# Designing a nanobody against a bacterial nucleotidyltransferase

Target, a bacterial nucleotidyltransferase or one domain of it: MTEDIRWKQRFHNYTNALQTLTEAVELGQQRPLTKLEKQGLIQGFEFTHELGWNVLKDYLESKGFTGIIGSRDTTRLAFKNALVADGDVWMDMIKDRNQTSHTYNLDVAERIAQDILQRFYPAFVALSATMVALRNAPDPQA

Starting nanobody: QVQLQESGGGLVQAGGSLRLSCAASGNGVDISTIGWYRQAPGKEREFVAAIIGKGFTLYADSVKGRFTISRDNAKNTVYLQMNSLKPEDTAVYYCASLNSDYWGQGTQVTVSS

Structure prediction before any mutation:
Amino acid sequence: MTEDIRWKQRFHNYTNALQTLTEAVELGQQRPLTKLEKQGLIQGFEFTHELGWNVLKDYLESKGFTGIIGSRDTTRLAFKNALVADGDVWMDMIKDRNQTSHTYNLDVAERIAQDILQRFYPAFVALSATMVALRNAPDPQA
Amino acid sequence: QVQLQESGGGLVQAGGSLRLSCAASGNGVDISTIGWYRQAPGKEREFVAAIIGKGFTLYADSVKGRFTISRDNAKNTVYLQMNSLKPEDTAVYYCASLNSDYWGQGTQVTVSS
């Protein structure tokens, strides 16, 4: 019960973060981002990913899973339970997240930005669609 | 309060087309993040399509290439164009705001063989 409420509260924060990230993604779809805008996109990705994998962890705990350690473990279990469709994309988010401290290097920043625009943002939207259905799923045995 | 109202459902032969509408009204109306879901008898509600922000779209694999989601901001309405309909598409279709807990009441789509 308490765990069920927790993931829904975190999901609310996730949707707010995703809305902000959407604005940056839309700008990057229209034109090349400036250096400052690229840093903003990467920060938005970091925040959204942190919330996203914690939504997944909170949800799985609400379903009785225990002993989930960190984002990599969460991602494997989420894929196994069909909460995310492409586990490799979510694993690559972890890889790129670990390299965001190197974005003073313009080639690294550009590579991470392209991953966000092309692969990670669509995966965040897909998670949102999945969790909206789960948030409002009726109990047919009522 | 925000209201979402679906329309455009009905009975159609397999291979046919329908266009569903999701009209939004009320205080603070925002159609920037609308999704379509469907629920067949005895099945769980499933995602169909979403339109986000200025026009990013996402489709379930089962409807890609057959369904198109679009938005008319002047009419405050989101559309789901459904082509090449199959009996498996038979369901109640709901629109929902992905950013909030607002859902329409649903519109029945029945595809006969």

The site is mostly helical, including target T22, E26 and the face from Y121 to A133, with R135 and P138 in a loop beyond. The nanobody meets it with CDR2, CDR3 and framework residues Y37, F47 and W103.

All structures and outcomes here are computed, not measured. Numbering is sequential along each chain, not by an antibody scheme. Each design mutates the incumbent, the best nanobody so far, and is compared with it.

## Design 1

Problem: What does L58A in CDR2 do?

Solution: The modelled interface deteriorates sharply. L58 rests against target V125 and A126, whereas the alanine variant has no reliable pose. A methyl group is probably too short to cover this nonpolar patch.

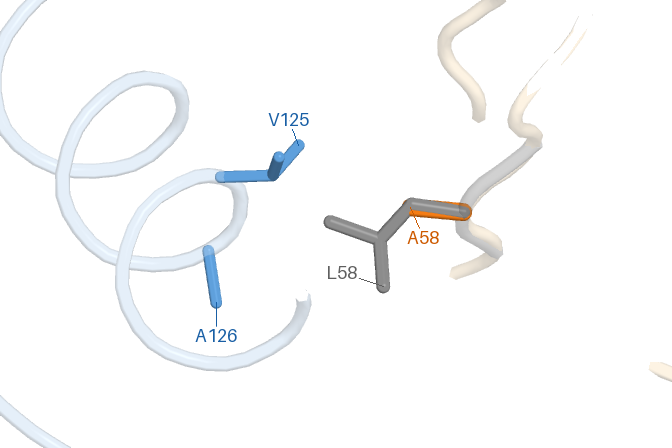
L58A, overlaid on the earlier pose, near target V125 and A126, with the old side chain gray, the new orange and target residues blue. Dashes in these pictures mark polar contacts in a single prediction; the discussion ignores those that don't recur across predictions.

## Design 2

Problem: How do K54Y and F56Y in CDR2 fare with S100D in CDR3?

Solution: The modelled interface deteriorates greatly. In the incumbent, F56 lies against target Y121, P122 and V125, while the backbones of K54 and S100 hydrogen-bond to target E26 and R135, respectively. The variant cannot be placed with confidence, and no single mutation can be blamed.

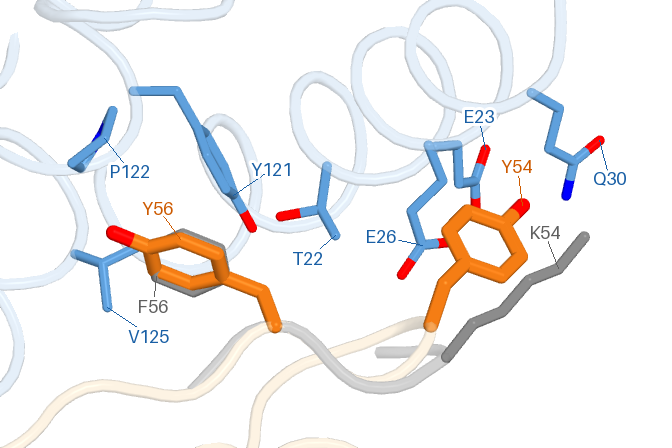
F56Y and K54Y, overlaid on the earlier pose, near target E26, Y121, P122 and V125.

## Design 3

Problem: What follows from S100G alone?

Solution: A large deterioration of the modelled interface follows, with no dependable pose. S100 bonds to target R135 through its backbone, which glycine retains, so the contacts do not explain the loss.

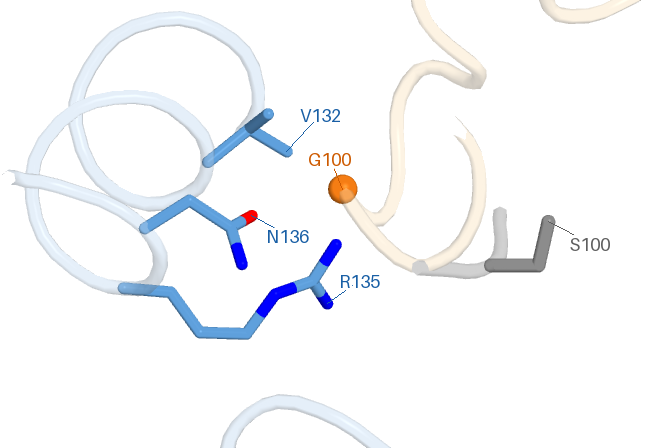
S100G, overlaid on the earlier pose, near target R135 and N136.

## Design 4

Problem: What happens with I52Y and G53D in CDR2 and D101R in CDR3?

Solution: The modelled interface deteriorates severely, leaving the pose uncertain. I52 had covered target V125. The other mutations put an acid near target E26 and a base near target R135, so charge repulsion may contribute.

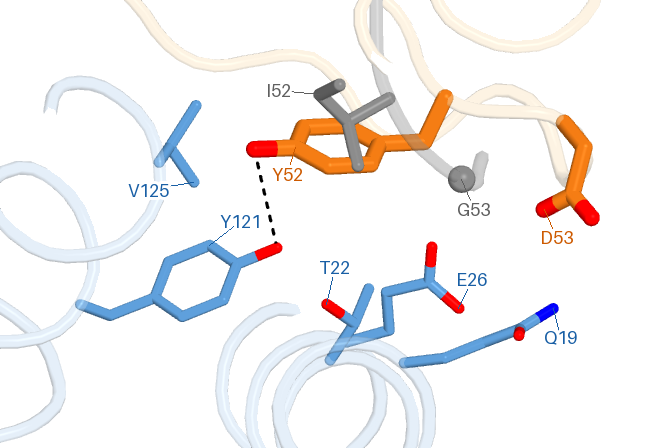
I52Y and G53D near target T22, E26 and V125.

## Design 5

Problem: How does I52Q perform?

Solution: The modelled interface improves, and this design becomes the incumbent. Glutamine keeps isoleucine's contact with target V125 and adds a hydrogen bond to target T22. Its hydrocarbon stem and amide tip appear to suit this boundary between nonpolar and polar surface. Nanobody W103 also gains contact with target P138.

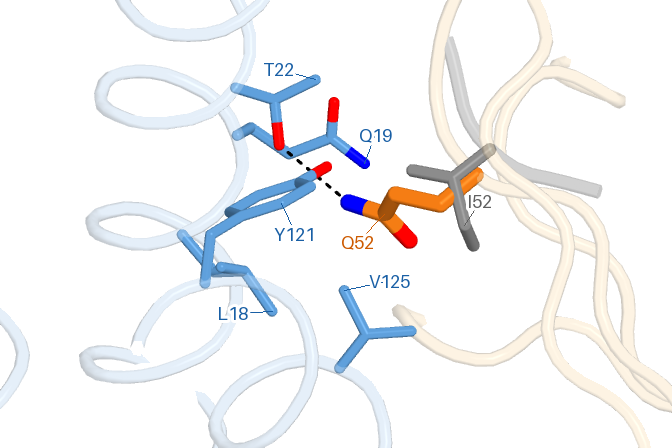
I52Q near target T22 and V125.

## Design 6

Problem: What comes of I34M in CDR1, G55S in CDR2 and S100G in CDR3?

Solution: The modelled interface improves greatly, and all three carry forward. The contacts offer little explanation: position 34 stays off the target, 55 still grazes target E26, and 100 loses its bond to target R135, though nanobody Q52 now reaches target L18. Given design 3, the effect of S100G seems to depend on its surroundings.

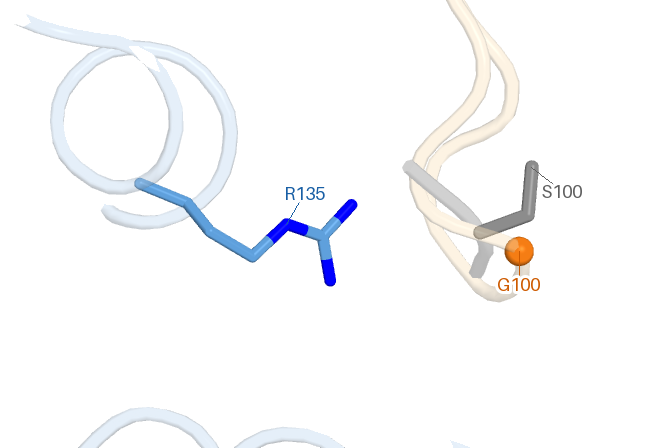
S100G near target R135.

## Design 7

Problem: What is the effect of T33A in CDR1 with S97T and D101P in CDR3?

Solution: The modelled interface improves, giving a new incumbent. D101, which by now forms a salt bridge with target R135, gives way to a proline lying against target P138. A33 drops a faint contact with target Q19, and T97 still brushes target V132 and R135. Proline may steady the loop, but its contribution is not isolated.

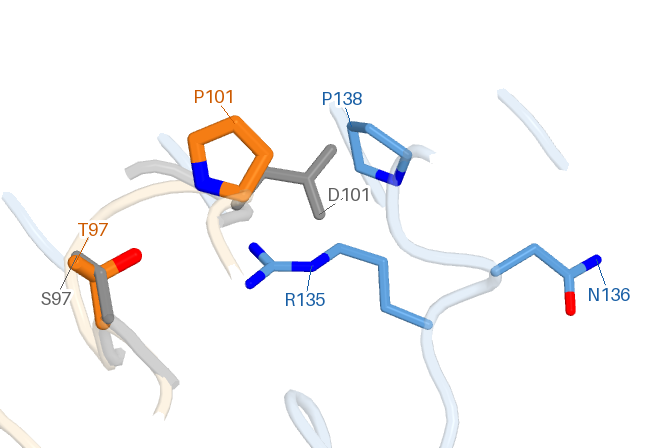
D101P and S97T near target R135 and P138.

## Design 8

Problem: How does G53N combine with L98P and G100A in CDR3?

Solution: The modelled interface deteriorates. N53 adds a hydrogen bond to target E26. P98 keeps contact with target V132 and reaches target T15 and R135, while A100 retains the backbone bond to R135 that G100 makes in the incumbent. However, nanobody Y37 loses its hydrogen bond to the target A129 backbone, which may outweigh the gains.

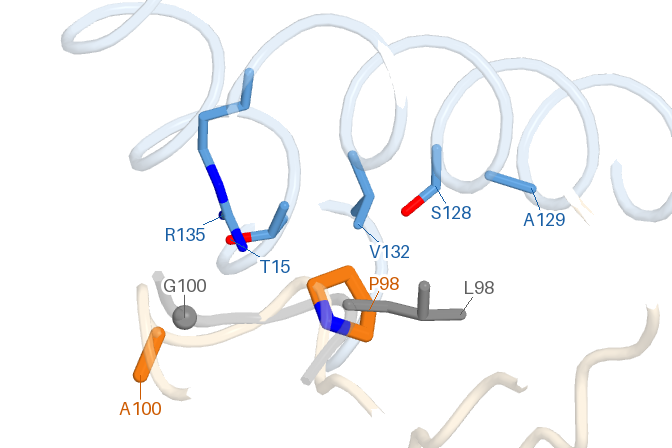
L98P and G100A near target T15, V132 and R135.

## Design 9

Problem: What do L58Y, A96F and L98M do together?

Solution: The modelled interface deteriorates heavily. Y58 extends to target A129, F96 in CDR3 presses on target V132, and M98 leaves V132 for target S128 and R135. Nanobody Y37 loses target A129, V132 and A133, meeting target N136 instead. The added bulk plausibly displaces the framework from the helix.

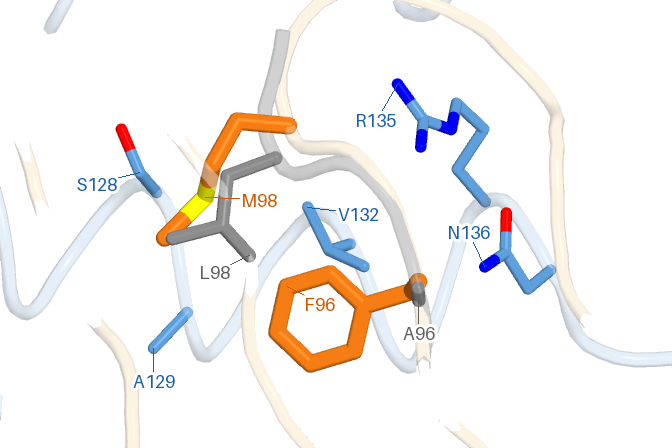
L98M and A96F near target S128, V132 and R135.

## Design 10

Problem: What if Q52I, T97S and P101D restore three starting residues?

Solution: The modelled interface deteriorates substantially, and the pose shifts. I52 holds target V125 but cannot hydrogen-bond to target T22. S97 loses touch with the target, and D101 gives up target P138 while only grazing R135. Nanobody L98 leaves target V132. The result agrees with designs 5 and 7 without apportioning the loss.

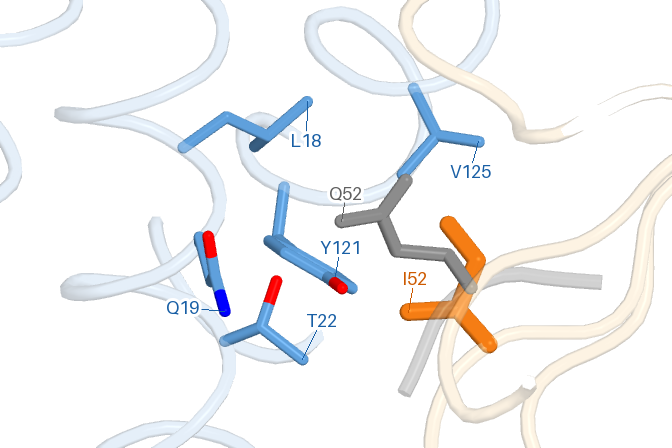
Q52I near target T22 and V125.

## Design 11

Problem: What does S32G in CDR1 do?

Solution: The modelled interface is essentially unchanged, and the incumbent stays. Glycine gives up serine's hydrogen bond to target Q19. That bond seems dispensable, perhaps because water can satisfy both partners.

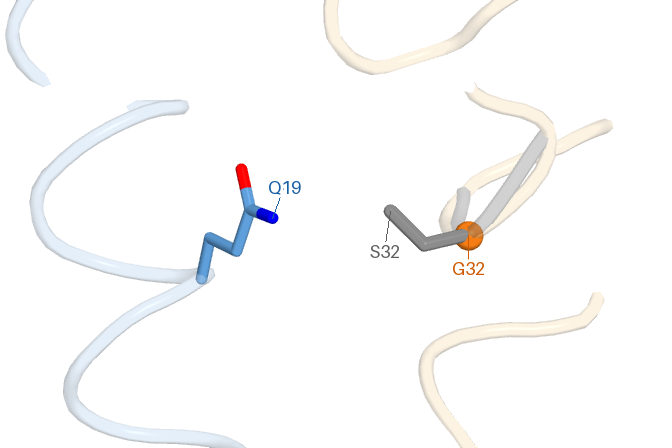
S32G near target Q19.

## Design 12

Problem: How do Q52E, K54R and P101R fare?

Solution: The modelled interface deteriorates drastically, and no trustworthy pose emerges. Glutamate replaces the neutral amide bonded to target T22 with a charge, not far from target E26. Arginines replace the residues meeting target E26 and P138. Any of these could be responsible.

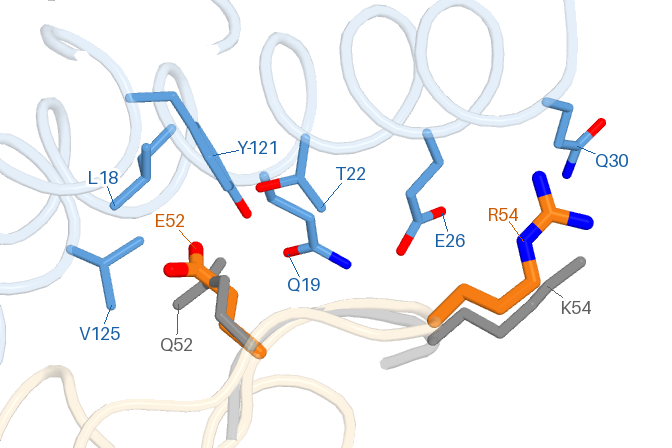
Q52E and K54R, overlaid on the earlier pose, near target T22, E26 and V125.

## Design 13

Problem: What happens when Q52E accompanies F56L and L58M?

Solution: The modelled interface deteriorates sharply, with no credible pose. All three original residues touch target V125. Adding a charge, removing an aromatic ring and exchanging leucine for flexible methionine may together undo their fit around it.

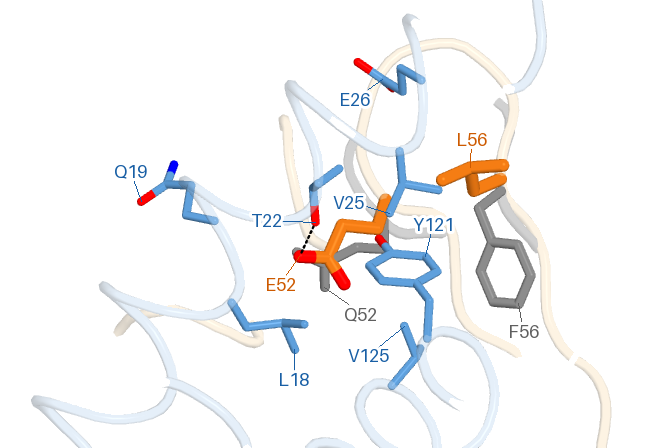
Q52E and F56L near target T22, Y121 and V125.

## Design 14

Problem: What results from D30T in CDR1 with S55M and P101E?

Solution: The modelled interface deteriorates. T30 loses a light contact with target Q19, and M55, like serine, only skims target E26. E101 abandons target P138 and brushes target H12. As in design 10, replacing P101 coincides with nanobody L98 leaving target V132, suggesting that proline helps position CDR3.

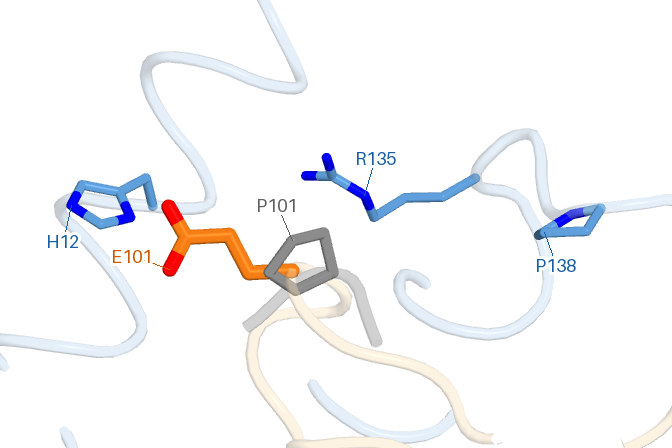
P101E near target H12, R135 and P138.

## Design 15

Problem: What does G53T do alone?

Solution: The modelled interface deteriorates greatly, and the pose becomes unreliable. G53 makes only slight contact with target T22 and E26. Since every replacement tried belongs to a poorer design, CDR2 may need glycine's small size or backbone freedom here.

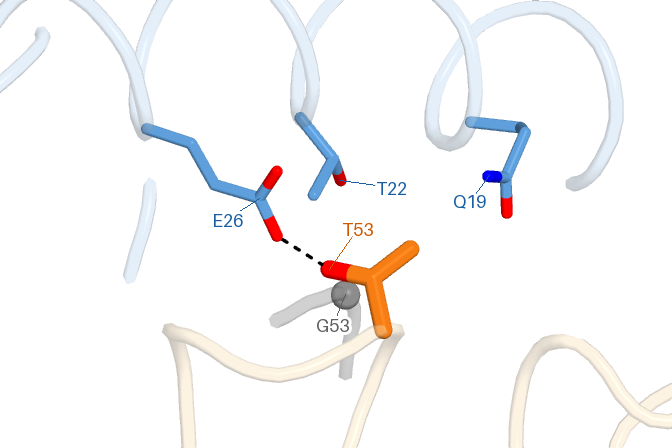
G53T near target T22 and E26.

## Design 16

Problem: How do S32G, G53P and F56Y perform together?

Solution: The modelled interface deteriorates severely. G32 loses target Q19, which was harmless alone, and P53 only grazes target T22 and E26. Y56 keeps phenylalanine's contacts and adds a backbone bond to target E26. But nanobody Q52 loses its bond to target T22 and its contact with V125, possibly because proline reshapes the loop.

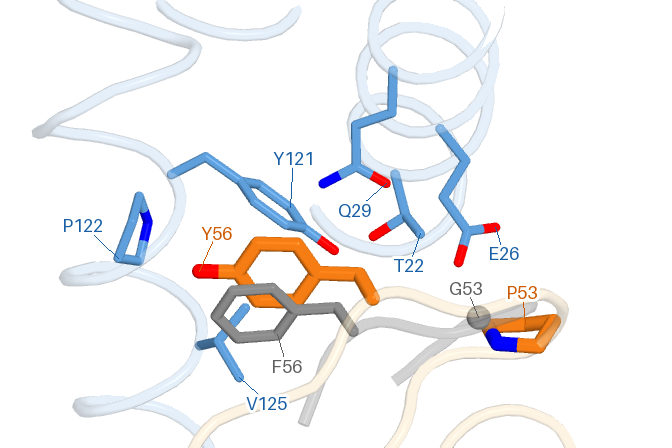
F56Y and G53P near target T22, E26, Y121 and V125.

## Design 17

Problem: What is the outcome of K54R, L58Y and A96N?

Solution: The modelled interface deteriorates substantially. R54 keeps the backbone bond to target E26 but loses lysine's packing there. Y58 keeps target A126 but trades V125 for A129, and polar N96 only brushes target V132 and R135. Poorer packing by CDR2 is a plausible cause.

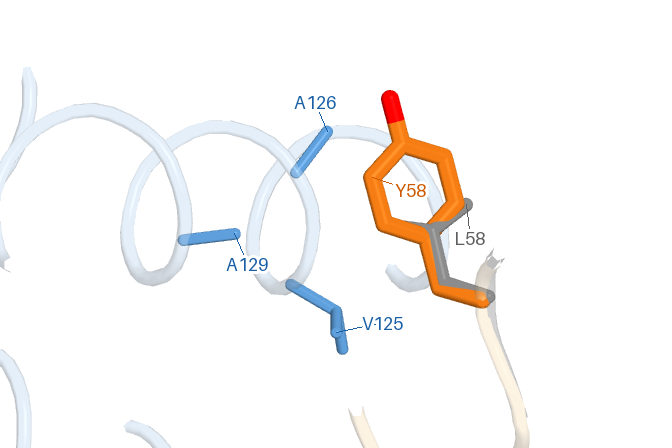
L58Y near target V125, A126 and A129.

## What this target wants

Design 7 is the best overall, carrying T33A, I34M, I52Q, G55S, S97T, S100G and D101P. Its modelled interface is confidently placed and greatly improved over the start.

Final nanobody: QVQLQESGGGLVQAGGSLRLSCAASGNGVDISAMGWYRQAPGKEREFVAAIQGKSFTLYADSVKGRFTISRDNAKNTVYLQMNSLKPEDTAVYYCATLNGPYWGQGTQVTVSS

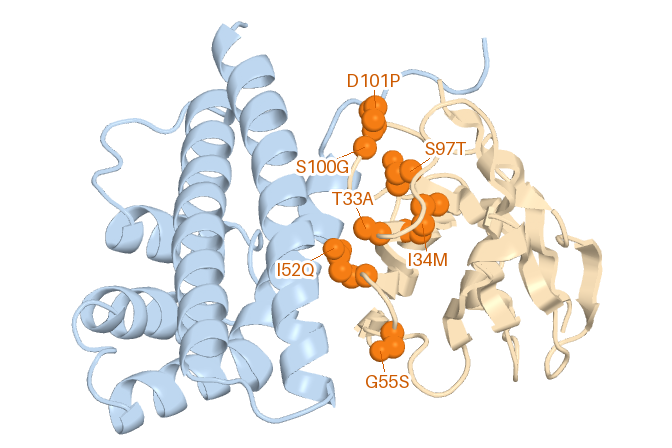
The final complex, with the target pale blue, the nanobody pale orange and side chains that differ from the start as orange spheres.

The predictions favor close nonpolar packing along the target helix: nanobody F56 on target Y121, P122 and V125, L58 on V125 and A126, F47 on A129, and Y37, L98 and W103 around V132. Y37 also hydrogen-bonds to the target A129 backbone, although the framework positions themselves are not tested.

In CDR2, they favor a neutral amide at 52 spanning target T22 and V125, glycine at 53, and K54 against target E26. In CDR3, they favor P101 against target P138, with G100 bonding through its backbone to target R135. The bond from S32 to target Q19 appears optional.

The clearest things to avoid are shortening L58 and putting threonine at 53. Evidence from combined mutations also argues against other replacements at 53 or 58, charges at 52 or 101, and extra bulk at 96. Added contacts bring no predicted benefit in the designs where Y37 or Q52 loses its hydrogen bond.